# Side-chain replacements in a nanobody modelled against a Micromonospora chaperone

The surface this nanobody covered ran from the end of a helix, through a loop and across neighbouring strands, to a stretch near the target's C-terminus. The target was T3SS (YopN, CesT) and YbjN peptide-binding chaperone 1 from Micromonospora, or possibly one domain of it. All structures and effects on binding described here came from calculation rather than experiment.

Target sequence: MNRTDGKAIAALFEQIGWTCEVVDEHTVVTGYRCPVPGYHYPLLIEVKATPHWVYLRALLQREVSFAARGPVLRLISELNVHSRQAKFLLVQGCVVIQAEVPAVQWHPGVFQDMLQTVCRLGTYSGVEISVLATDLTVGVLFEAVQRRAEEADAHTLLGQPEQELDFDISVNRIQDWSQPSEGDA

Starting nanobody: QVKLEESGGGLVQAGGSLRLSCAASERLFGDYGMAWFRQAPGAEREFVAVIRWSDGSTYYADSVKGRFTISRDNAKVTVYLQMNNLKREDTAVYFCAVGGKFGSYTQPEQYDYWGQGTQVTVSS

Numbering runs sequentially along each chain, without an antibody scheme. Residues belong to the nanobody unless assigned to the target.

Of the nanobody's three binding loops, CDR3 made most of the contacts, reaching target G17–E21, V29–R33 and the C-terminal stretch. CDR1 lay along target P180–G183, and CDR2 met the helix at target E14. Each candidate was built from the working design, the best up to that point, and compared with it.

Candidate 1. G103→P + E109→Y, both in CDR3, was predicted to be severely damaging. The backbone of G103 had hydrogen-bonded to target T19 and G31, while E109 had rested on target P35 and bonded through its backbone to target H40. No reliable complex emerged. Proline lacks an amide hydrogen and restricts the backbone, a plausible problem here, although the bulky tyrosine may also have contributed.

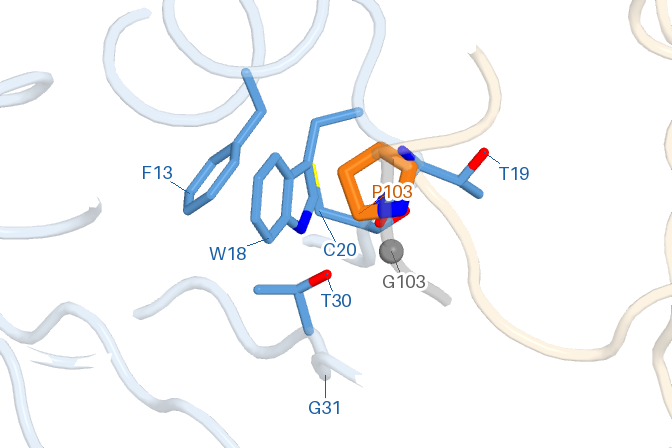
G103→P overlaid on the earlier pose near target T19 and G31, with the old side chain gray, the new one orange and target residues blue. In every panel, a dashed line is a polar contact in that particular model; only those that persist from model to model count as bonds in the text.

Candidate 2. Q110→W + Y113→R in CDR3 brought a large predicted loss. Q110 had packed against target Y32 and R33 and hydrogen-bonded with the latter, and Y113 had lain on target P180. The model could not place this variant confidently. Tryptophan may have crowded a polar site, or arginine may have been a poor substitute for a ring stacked on proline.

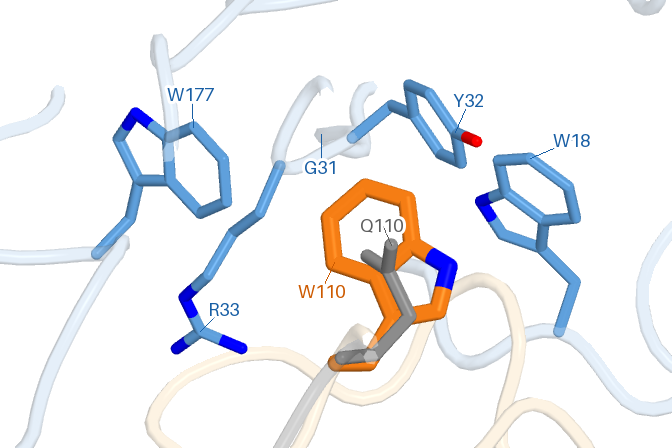
Q110→W overlaid on the earlier pose near target Y32 and R33.

Candidate 3. With Y59→K in CDR2 + D112→S in CDR3, the nanobody was far less likely to bind, by the model. Y59 had touched target E14, and D112 had formed a salt bridge with target R33. Lysine might seem a good neighbour for glutamate, but serine gave up an existing charge pair, and no dependable pose remained to show either effect.

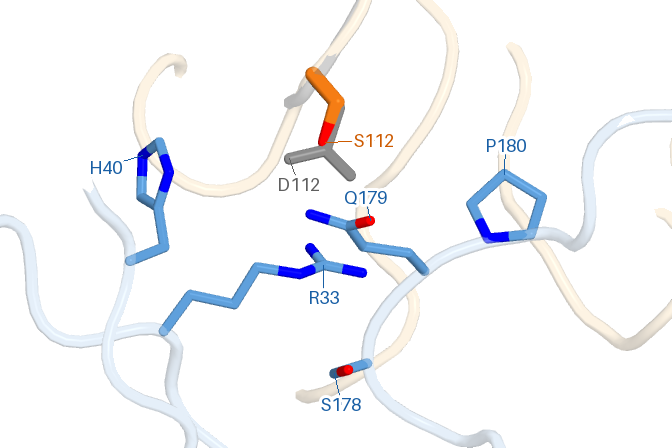
D112→S overlaid on the earlier pose near target R33 and Q179.

Candidate 4. G100→D + F102→N in CDR3 was predicted to impair binding greatly. G100 had only grazed target R33 and W177–P180, but F102 had nestled among target C20, E21, V29–G31, I174 and W177. The variant's position was uncertain. Small, polar asparagine probably could not fill that partly hydrophobic pocket, and aspartate added bulk and charge nearby.

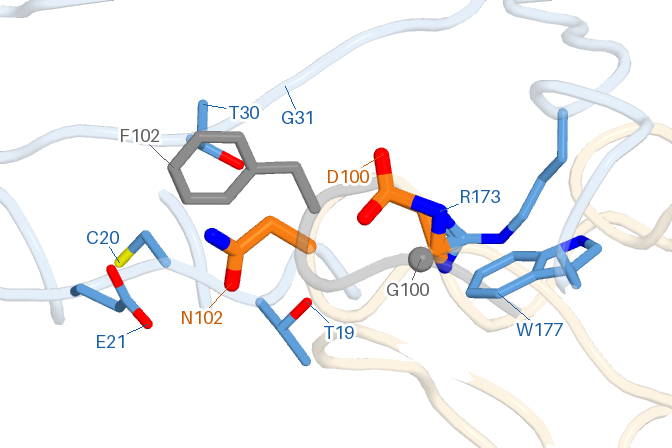
F102→N + G100→D near target C20, E21, T30 and W177.

Candidate 5. A large predicted loss followed F102→W + S104→L. The first replacement enlarged the ring in the pocket, and the second put a branched hydrophobic group where a small serine had met target W18. Either could have caused crowding, and without a trustworthy pose this candidate could not distinguish them.

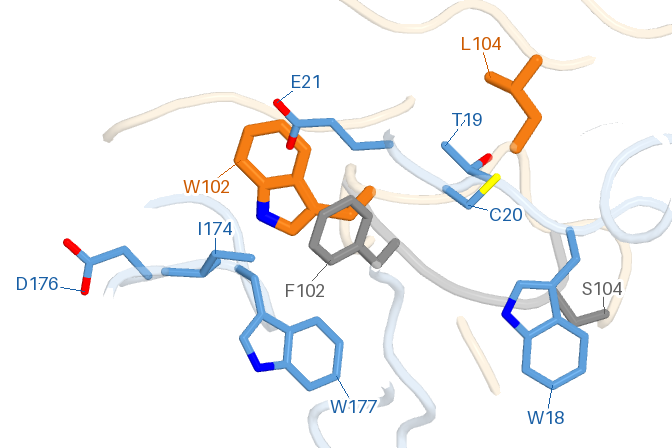
F102→W + S104→L overlaid on the earlier pose near target W18, E21 and W177.

Candidate 6. F102→H + Q110→M left the nanobody much less likely to bind, by the model, and no convincing complex formed. Histidine kept a ring in the pocket, but a smaller, more polar one. Methionine resembled glutamine in size but lacked its amide for hydrogen bonding beside target R33. Either change could have mattered.

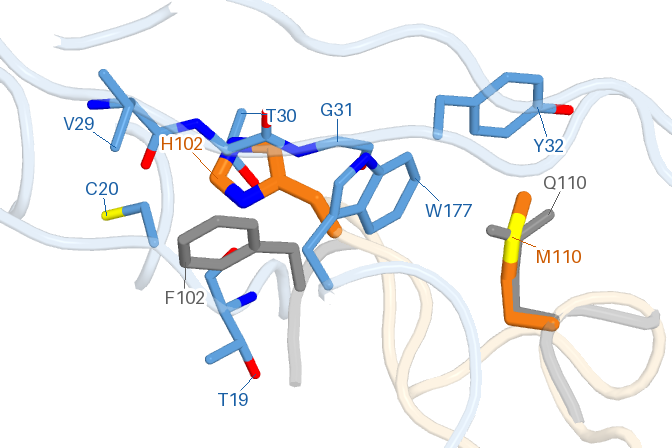
F102→H + Q110→M overlaid on the earlier pose near target V29, Y32 and W177.

Candidate 7. F102→W + Y105→K in CDR3 was predicted to improve binding, and became the working design. W102 kept most of the pocket contacts, leaving target G31 and reaching target L44. K105 preserved the backbone bond to target G17 and the packing on target T19, but lost the tyrosine's packing on target G17 and W18. Y59 now met target I16 and G17, and the G103 backbone bonded to target T30. Fuller occupation of the pocket may explain the gain, though neither replacement was tested alone. Since tryptophan fitted here, S104→L became the likelier culprit in candidate 5.

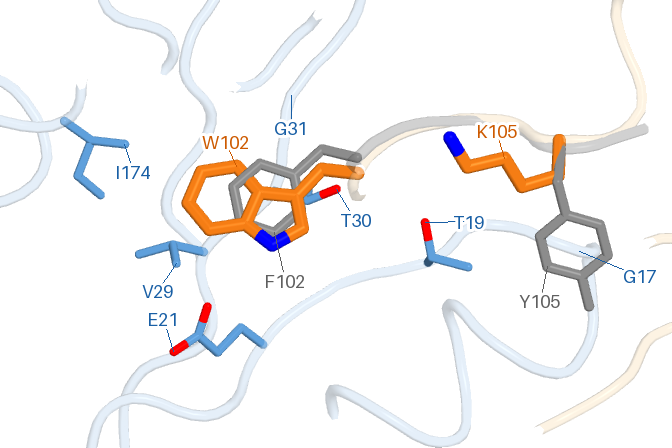
F102→W + Y105→K near target G17, T19, V29 and I174.

Candidate 8. K101→L + W102→V was predicted to be highly damaging. K101, in CDR3, had paired its backbone with that of target W177, which leucine could in principle also do. Valine, however, was much too small to cover the surface that tryptophan had reached. An underfilled pocket was a reasonable guess, but the variant had no credible pose to confirm it.

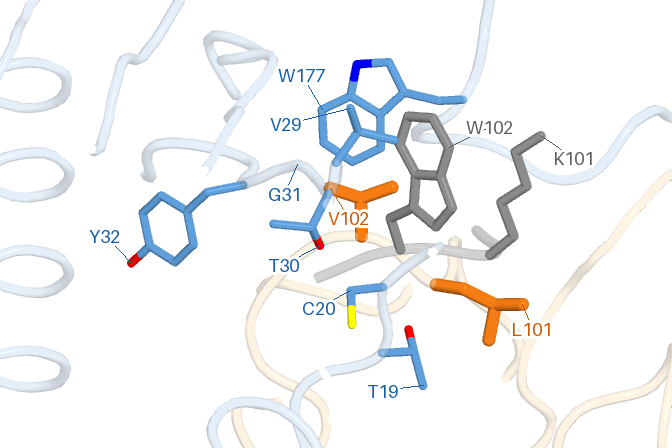
W102→V + K101→L overlaid on the earlier pose near target C20, V29 and W177.

Candidate 9. G100→R + D112→N produced a steep predicted loss and no settled complex. Arginine introduced a long, charged side chain where glycine had skimmed target W177–P180. Asparagine kept the shape of D112 but not its charge, so the pair may have both crowded the target's C-terminal stretch and broken the salt bridge with target R33.

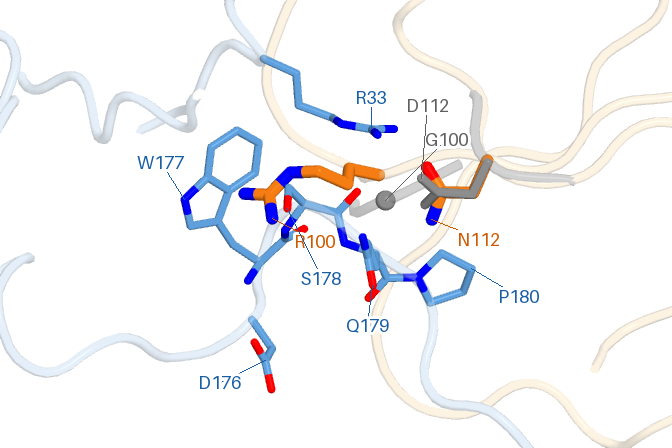
G100→R + D112→N overlaid on the earlier pose near target R33 and W177–P180.

Candidate 10. F29→H in CDR1 + G100→L was predicted to impair binding severely. F29 had paired its backbone with target S181 and leaned on target G183, roles that histidine might have kept. The model found no secure placement. Acidic, basic and now hydrophobic side chains at position 100 had all accompanied losses, suggesting a need for glycine's small size or flexibility.

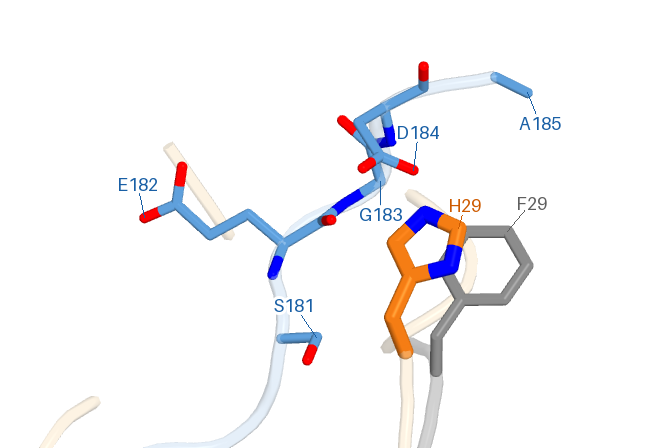
F29→H overlaid on the earlier pose near target S181–G183.

Candidate 11. V98→T + G100→R made binding far less likely, by the model. V98, at the base of CDR3, had packed on target P180, and threonine offered a similar shape with a polar hydroxyl. Again the pose was unreliable. The recurring arginine was the more obvious suspect, but threonine could not be cleared.

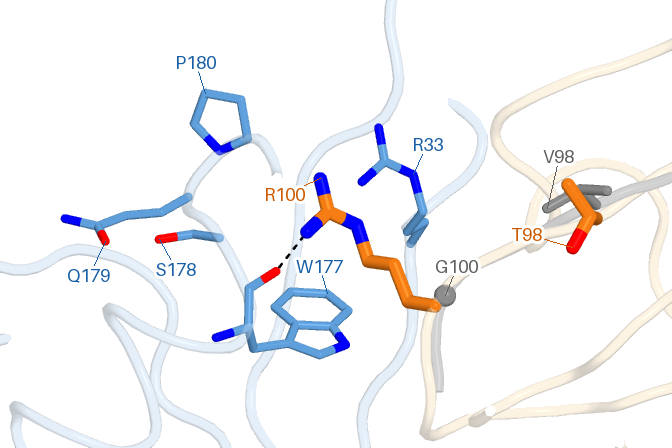
G100→R + V98→T near target R33 and W177–P180.

Candidate 12. For T106→M + Y113→H in CDR3, the predicted loss was large. T106 had only brushed target I16 and G17, whereas Y113 had packed on target P180 and hydrogen-bonded to target E182. The shorter histidine may have served those partners poorly, although the lack of a confident complex left methionine's part unknown.

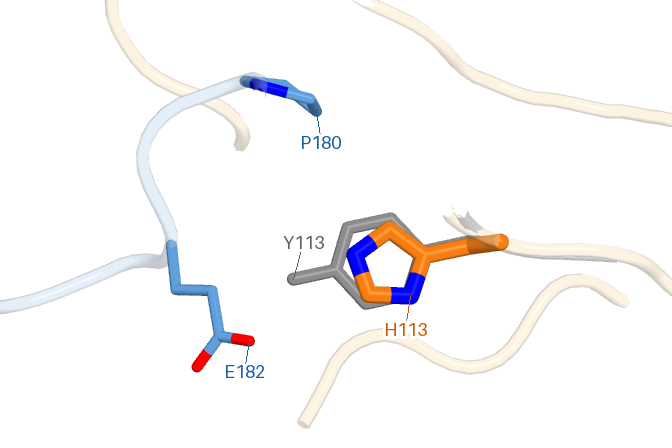
Y113→H overlaid on the earlier pose near target P180 and E182.

Candidate 13. F29→S + K105→V was predicted to impair binding, though less drastically. Both positions kept their contacts, S29 with target S181 and G183, and V105 with target G17 and T19. Elsewhere, W102 gained contact with target T19, but Y59 left target I16 and Q107 lost a hydrogen bond to target Y32. These shifts hinted at a less favourable fit around the loop.

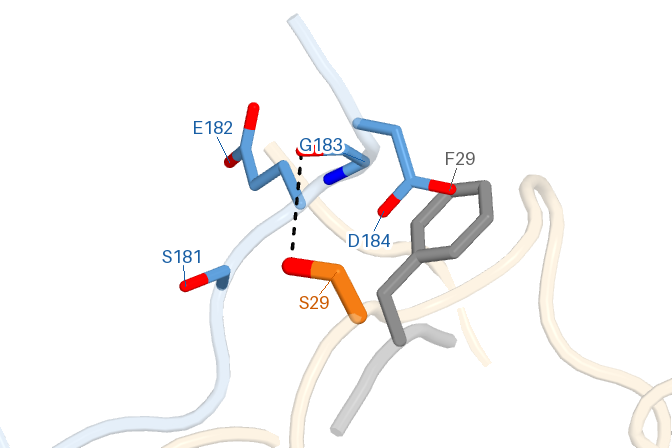
F29→S near target S181–G183.

Candidate 14. F29→S + G33→T, both in CDR1, was predicted to be strongly advantageous, and became the working design. S29 kept the backbone bond to target S181 but no longer packed on target G183. T33 lightly touched target T19, where glycine had made no lasting contact. These contacts did not explain so large a gain, though threonine may have steadied the loops. Serine's presence in both candidates pointed to K105→V as the likelier liability in candidate 13.

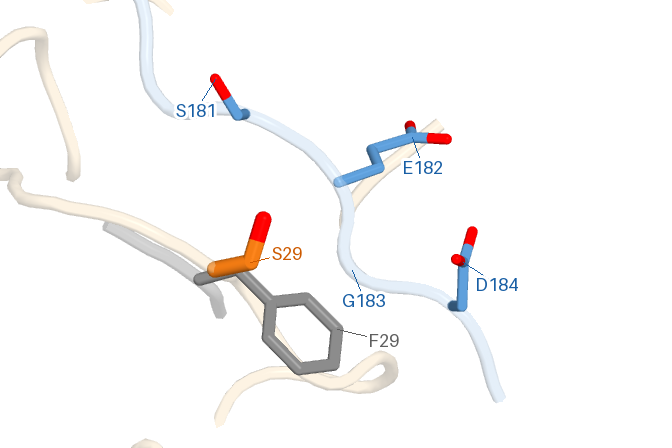
F29→S beside target S181, E182 and G183.

Candidate 15. L28→D in CDR1 + D112→L gave a large predicted loss. L28 had packed on target P180, but aspartate made no stable contact. L112 still touched target R33, without the salt bridge or the packing on target Q179 and P180. The backbone bonds from R27 and S29 to target G183 and S181 also vanished. The target's C-terminal stretch seemed to have slipped away, a cost apparently not offset by separating E26 from the like-charged target E182.

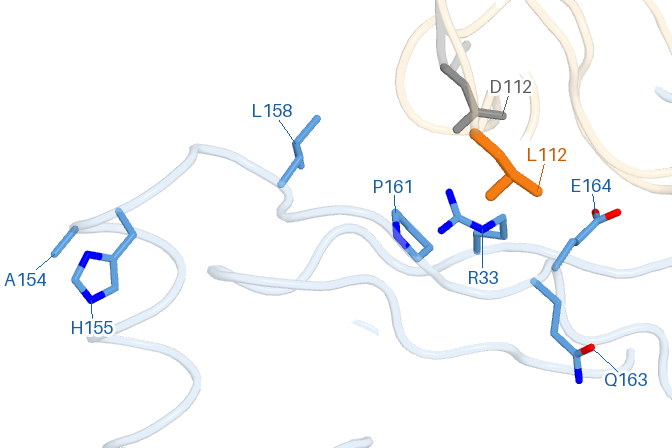
D112→L with target R33, H155 and L158 among the residues drawn.

Candidate 16. W102→T + D112→Q was predicted to be very damaging, and yielded no dependable pose. Threonine removed the large ring from the pocket around target V29, L44 and I174, while neutral glutamine could not form a salt bridge with target R33. Both changes echoed earlier losses, and their shares could not be separated.

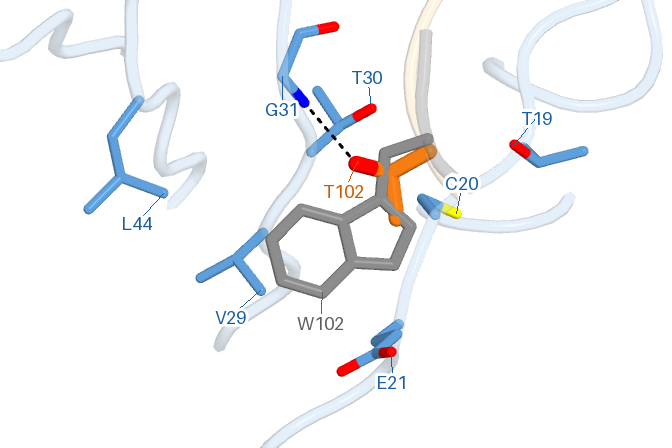
W102→T near target C20, V29 and L44.

Candidate 17. After K101→L + Q110→D, the nanobody was far less likely to bind, by the model. K101 had packed on target W177 and bonded through its backbone to that residue and target T19. Aspartate at 110 might have attracted target R33, but was perhaps too short to keep glutamine's packing and its bond to the target backbone. With no clear pose, neither replacement could be singled out.

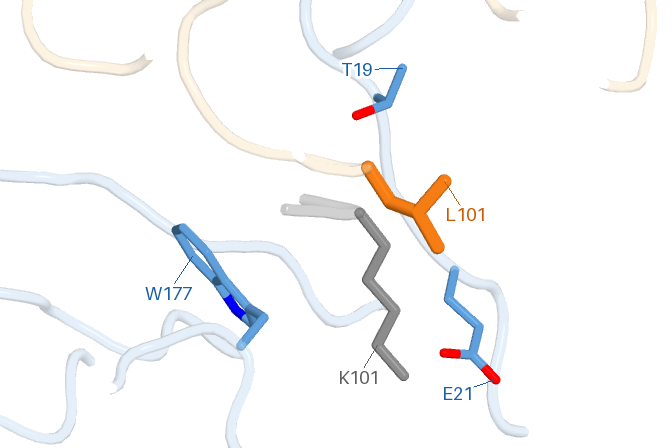
K101→L near target T19, E21 and W177.

The best design overall was candidate 14, which carried F29→S + G33→T + F102→W + Y105→K. Its interface was modelled with confidence, and it was far more likely to bind than the starting nanobody, by the model.

Final nanobody: QVKLEESGGGLVQAGGSLRLSCAASERLSGDYTMAWFRQAPGAEREFVAVIRWSDGSTYYADSVKGRFTISRDNAKVTVYLQMNNLKREDTAVYFCAVGGKWGSKTQPEQYDYWGQGTQVTVSS

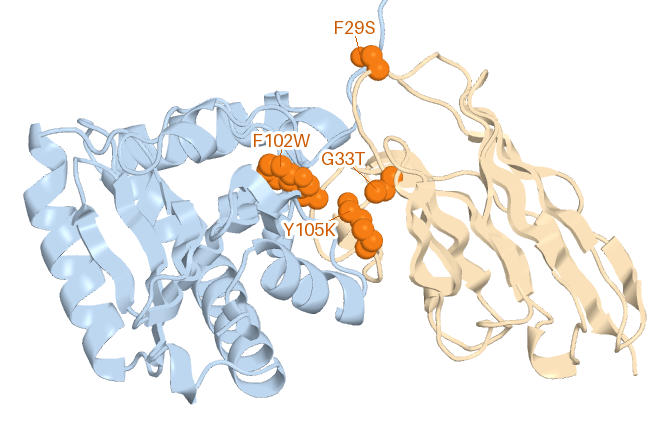
The whole final complex, with the target pale blue, the nanobody pale orange and side chains that differ from the start as orange spheres.

Because replacements always came in pairs, what this target wants at each position is an inference. The predictions favour a large aromatic side chain at 102, with tryptophan reaching target C20, E21, V29, T30, L44, I174 and W177. Smaller or more polar residues there always accompanied large losses. Around it, they favour glycine at 100 and 103, a small serine at 104 and lysine at 101 and 105, in a loop whose backbone bonded to target G17, T19, T30, W177 and S178.

At target R33, the predictions favour a negative charge at 112 and glutamine's hydrogen-bonding amide at 110. Around target P180, they favour hydrophobic or aromatic packing from L28, Y32, V98 and Y113. Position 29 appeared to contribute mainly its backbone, and serine served there in combination with threonine at 33. The changes to avoid, on these predictions, are shrinking the ring at 102, adding bulk to the small CDR3 residues, neutralising D112 and making the contacts with target P180 more polar.